The target is a lipocalin-like domain-containing protein from Actinomycetota.

Target sequence: MAIPPELLLGRWLHAHEEDTQDEMVFRPAAGKFPPARGRRGLDLKPDGSYAELRPGRDDRPEERAGRWTVEADDWLVVETESGASRRAMRIVAADGDAIVVRKPERE

Starting binder, a nanobody numbered sequentially along its chain: QVQLVESGGGLVQAGGSLRLSCAASGFTSSILAEGWYRQAPGKEREFVAAIRTSNGSTYYADSVKGRFTISRDNAKNTVYLQMNSLKPEDTAVYYCAVPVNPRSRRYKYERYWGQGTQVTVSS

Every structure and outcome here comes from comparing computed models, and none is measured.

## Variant 1: P99→V

For the P99→V variant, binding is predicted to improve. In the binder's CDR3, valine rests against target P4, E6 and L7, as proline does. Nearby, binder Y37 gains close contact with target E6, while binder R111 leaves target P4. Since position 99 keeps its partners, the gain may reflect a better nonpolar fit or a less constrained backbone. This variant becomes the reference, the design on which further changes are made and judged.

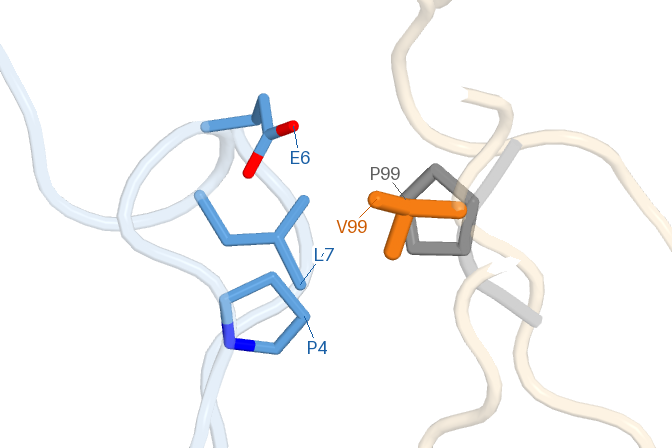
P99→V beside target P4, E6 and L7, with the old side chain in gray, the new one in orange and the target's residues in blue. These views use one predicted model apiece and draw its polar contacts as dashes; the description keeps to bonds found in a majority of the models.

## Variant 2: R52→M and R111→T

Carrying R52→M and R111→T, the binder is expected to attach far less firmly. In the reference, binder R52 in CDR2 hydrogen-bonds to the backbone of target E6 and L9, and binder R111 in CDR3 forms a salt bridge with E6. Both positive charges disappear, but the variant cannot be placed reliably on the target, so its contacts are unknown. The reference stays.

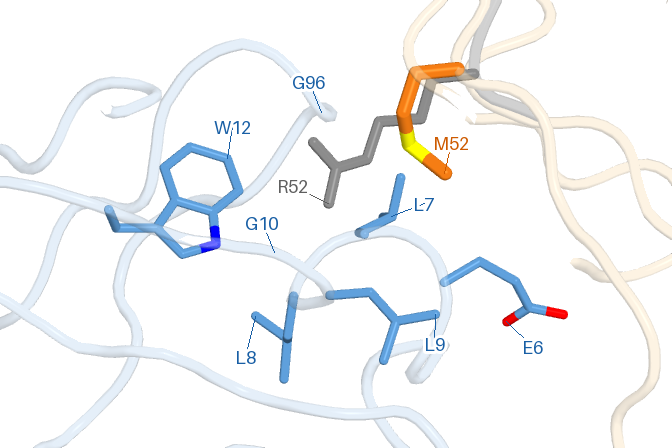
R52→M near target E6, L9, W12 and G96.

## Variant 3: R111→Y

Following R111→Y, the binder is predicted to bind more weakly. Tyrosine touches target M1, P4 and E6, but offers E6 a hydrogen bond in place of the salt bridge. Binder V99 also loses target E6 and L7, although binder Y59 gains a bond to the target's L9 backbone. The new contacts apparently cannot make up for the lost charge pairing and fit, and R111 stays.

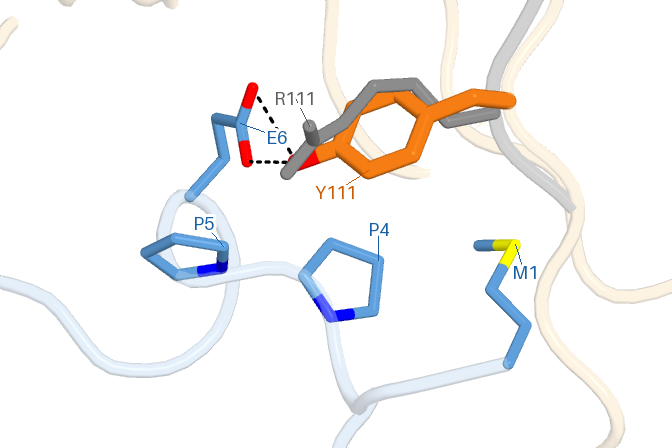
R111→Y beside target M1, P4 and E6.

## Variant 4: L32→Y

For the L32→Y variant, modelled binding is worse. Leucine in CDR1 touches target L7, and tyrosine keeps that contact while also reaching target D95. The contacts do not explain the decline, though a bulky ring may sit poorly beside the aspartate. Leucine is kept.

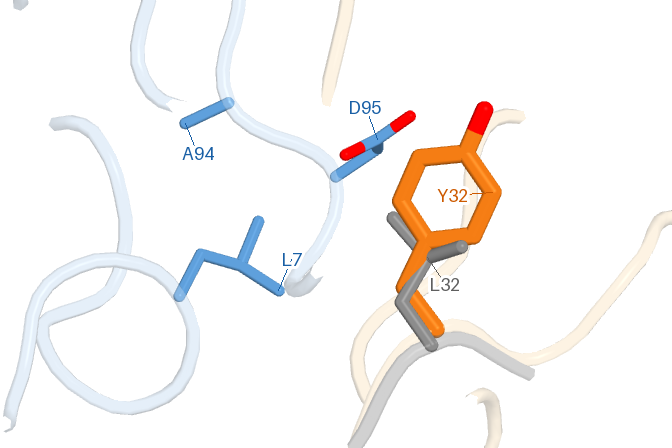
L32→Y near target L7, A94 and D95.

## Variant 5: R52→K and Y59→F

With R52→K and Y59→F, the binder is expected to attach more firmly. Lysine keeps the hydrogen bond to the target's L9 backbone, trades the E6 backbone for that of G96, and leaves L7 and W12. Its flexible, charged end plausibly suits these loop carbonyls. Phenylalanine covers target L9 and G10 as tyrosine does.

The gain comes even though binder A33 loses contact with target E6 and binder S54 loses its bond to target D97. Neither change can be credited alone, and both enter the new reference.

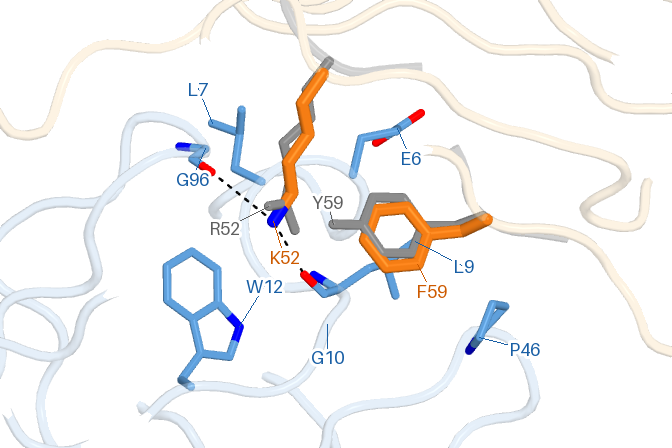
R52→K and Y59→F near target E6, L9, G10 and G96.

## Variant 6: K52→N and F59→Y

After K52→N and F59→Y, predicted binding is much weaker. The shorter, neutral asparagine still bonds to the backbone of target G96 but loses that of L9, which the restored tyrosine picks up. Earlier references tolerate tyrosine at 59, so losing lysine is the likelier cause. Neither change is kept.

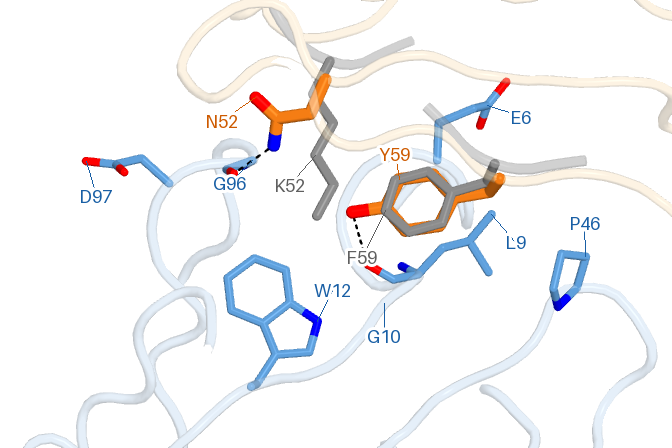
K52→N and F59→Y near target L9, G10 and G96.

## Variant 7: L32→Y and E110→D

For the variant with L32→Y and E110→D, computed binding is far worse. Leucine and tyrosine now both touch target L7 and D95. Binder E110 only grazes target M1, and aspartate has no lasting contact. These small differences do not explain the large drop, although L32→Y is also unfavorable alone in variant 4. The reference stands.

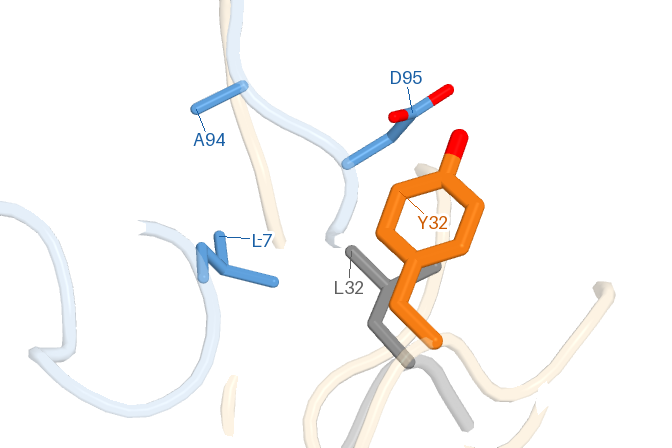
L32→Y beside target L7, A94 and D95.

## Variant 8: A50→Q and R106→F

Carrying A50→Q and R106→F, the binder is predicted to hold the target far less firmly. Glutamine presses against target E6 and bonds to its backbone, where alanine hardly reaches. However, binder Y37 loses its close fit with E6, and binder F47 loses target L9, which suggests crowding. Phenylalanine at 106 also gives up a salt bridge to target E23. Either change could be responsible, and both are dropped.

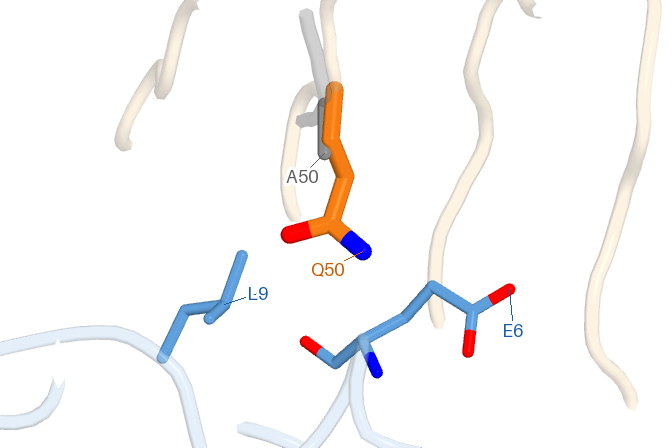
A50→Q beside target E6 and L9.

## Variant 9: Y109→L

Following Y109→L, the binder is expected to bind more weakly. Tyrosine in CDR3 spans a nonpolar patch of target I3, P4, L7 and A94 and hydrogen-bonds to the A94 backbone. Leucine reaches only I3 and L7. Binder A33 regains target E6, but this evidently does not compensate for the reduced coverage and missing bond. Y109 stays.

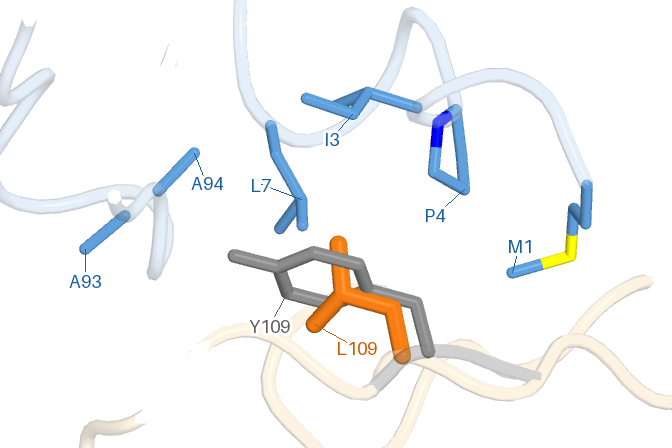
Y109→L among target I3, P4, L7 and A94.

## Variant 10: S54→H and Y107→H

For the variant with S54→H and Y107→H, predicted binding is better. Serine in CDR2 only brushes target G96 and D97, whereas the longer histidine lies against D97 and hydrogen-bonds to it. Position 107 has no lasting target contact before or after, yet nearby binder R105 gains a salt bridge with target E23 and contact with target V92. The benefit could come from the D97 bond, an indirect shift in CDR3, or both. Both changes enter the new reference.

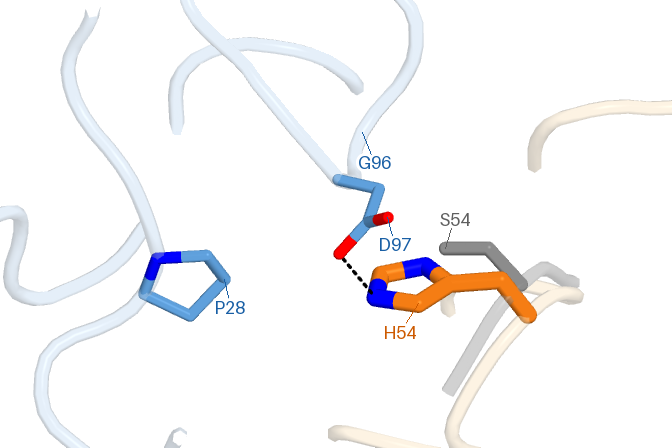
S54→H near target P28, G96 and D97.

## Variant 11: K52→R and R111→Y

With K52→R and R111→Y, the binder is expected to attach much less firmly. Arginine at 52 bonds to the target backbone at E6 and L9 instead of L9 and G96. As in variant 3, tyrosine at 111 replaces the E6 salt bridge with a hydrogen bond, and binder V99 loses target E6 and L7. Binder R105 also leaves target V92. The drop exceeds that of variant 3, hinting that lysine suits position 52 better, though the references differ. Neither change is kept.

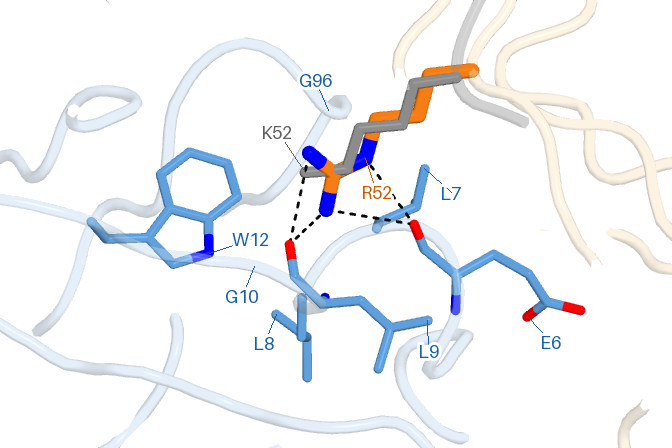
K52→R near target E6, L9, W12 and G96.

## Variant 12: K52→G and R105→Y

After K52→G and R105→Y, modelled binding is far weaker. Glycine has no side chain to reach the backbone of target L9 and G96. Tyrosine loses arginine's salt bridge with target E23 and its contacts with V92 and A93, although binder R106 now touches V92. Losing anchors in both CDR2 and CDR3 probably accounts for the size of the drop. The reference is unchanged.

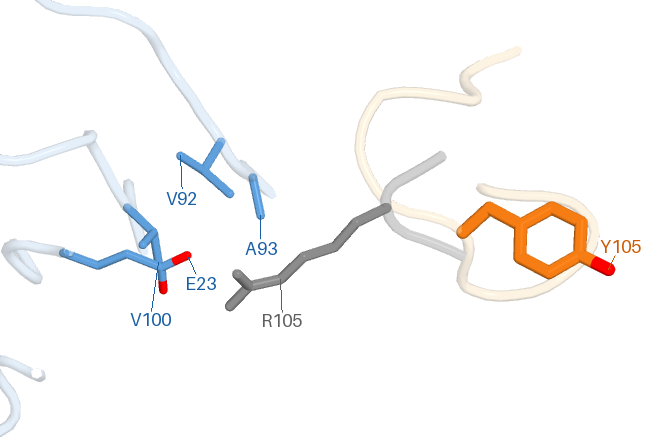
R105→Y near target E23, V92 and A93.

## Variant 13: R105→L and R111→T

For the variant with R105→L and R111→T, binding is predicted to be worse. The salt bridges from these positions to target E23 and E6 vanish: leucine makes no stable contact, and threonine only skims target P4. Binder V99 also loses E6. Binder R106 takes over E23, however, and binder H107 bonds to the backbone of target V92, which may soften the loss. Both arginines stay.

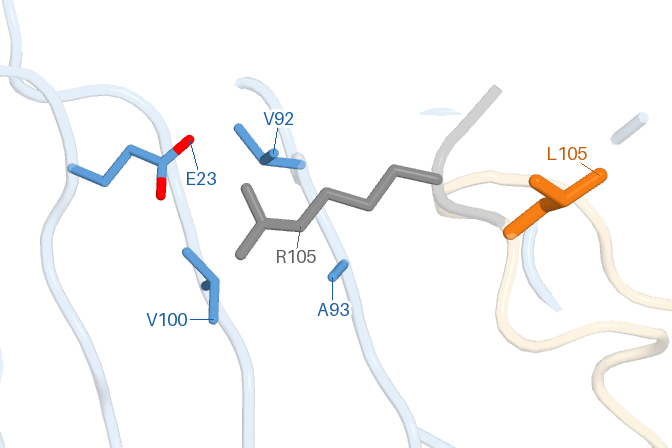
R105→L near target E23, V92 and A93.

## Variant 14: R105→V

Carrying R105→V, the binder is expected to attach less firmly. Arginine can lay its long chain along target V92 and A93 while its charged tip pairs with target E23. Short, neutral valine does neither. This single change shows that position 105 matters in its own right, and R105 is retained.

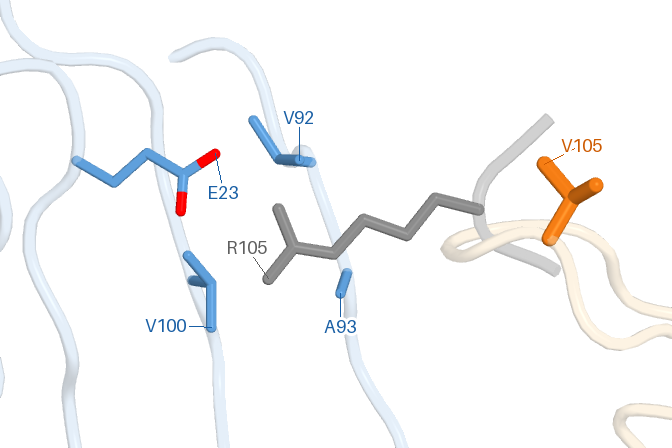
R105→V near target E23, V92 and A93.

## Variant 15: K52→Y

Following K52→Y, the binder is predicted to bind much more weakly. Tyrosine hydrogen-bonds to the backbone of target E6, L7 and L9, but lacks lysine's charge and its bond to target G96. Binder Y37 also loses its close fit with target E6, and binder R105 leaves target A93. Charge and a slender shape seem to matter more here than added hydrogen bonds. K52 stays.

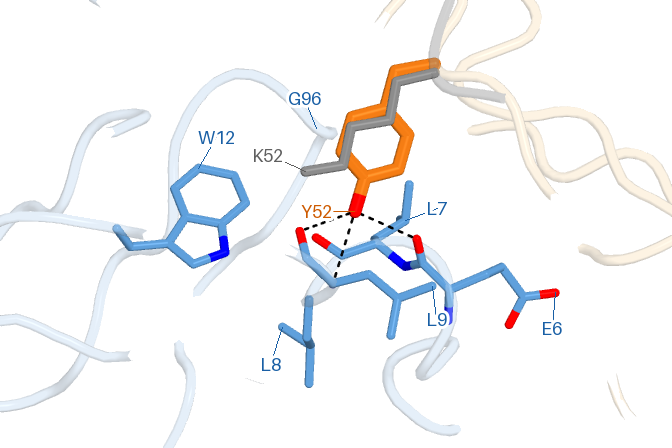
K52→Y among target E6, L7, L9 and G96.

## Variant 16: V99→T and Y109→W

For the variant with V99→T and Y109→W, computed binding is worse. Threonine keeps target L7 and hydrogen-bonds to E6, but gives up valine's snug contact with P4 and E6. Tryptophan preserves tyrosine's contacts and adds target D74. Meanwhile, binder R105 loses target E23, V92 and A93, perhaps because the larger ring shifts CDR3. The effects of the two changes cannot be separated, and neither is kept.

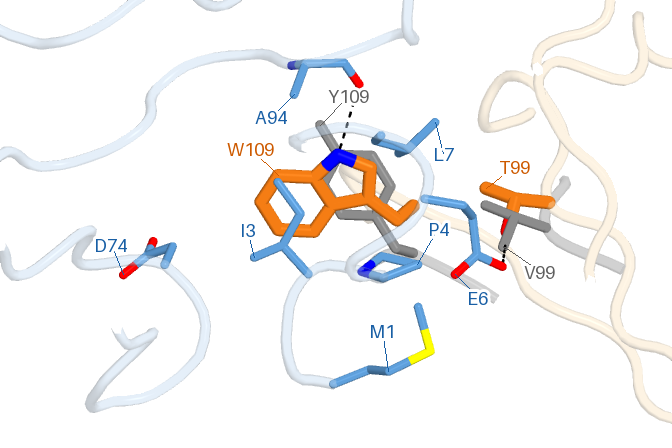
Y109→W and V99→T near target P4, E6, L7, D74 and A94.

## The final design

The best design overall is variant 10, which carries P99→V, R52→K, Y59→F, S54→H and Y107→H. It is predicted to bind far better than the starting binder, and its interface is modelled with confidence.

Final sequence: QVQLVESGGGLVQAGGSLRLSCAASGFTSSILAEGWYRQAPGKEREFVAAIKTHNGSTFYADSVKGRFTISRDNAKNTVYLQMNSLKPEDTAVYYCAVVVNPRSRRHKYERYWGQGTQVTVSS

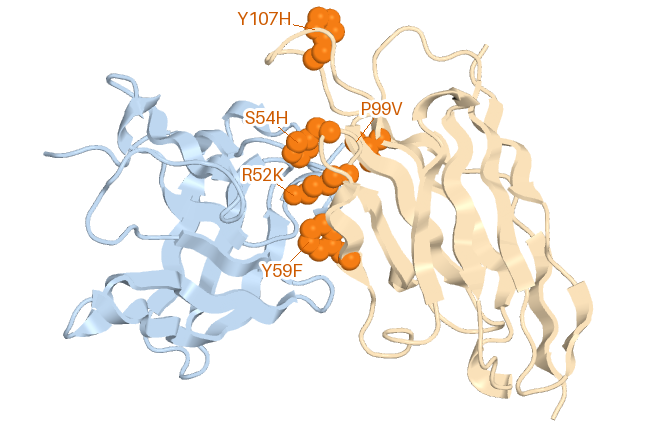
The whole final complex, with the target in pale blue, the binder in pale orange and the side chains that differ from the start as orange spheres.

## What this target wants from a binder

The predictions favor positive and hydrogen-bonding side chains facing the target's acidic residues. Binder R111 and Y37 hold target E6, binder R105 pairs with target E23, and binder H54 reaches target D97. At binder position 52, they favor a long, positive side chain, apparently best as lysine, bonding to the target backbone at L9 and G96.

Around these polar anchors, they favor well-fitted, largely nonpolar side chains. Binder V99 sits against target P4, E6 and L7, while binder Y109 covers target I3, P4 and L7 and bonds to the A94 backbone. Binder L32 meets target L7, and the binder's F47 and F59 rings lie against target L9. The support for F59 and H54 comes only from paired changes.

The predictions argue against removing the charge at binder positions 52, 105 or 111, placing tyrosine at 32, or shrinking 109 to leucine. Paired changes also suggest caution with extra bulk at 50 or 109 and with a polar residue at 99. Added contacts tend not to improve predicted binding when they cost a salt bridge or disturb a neighbor's fit.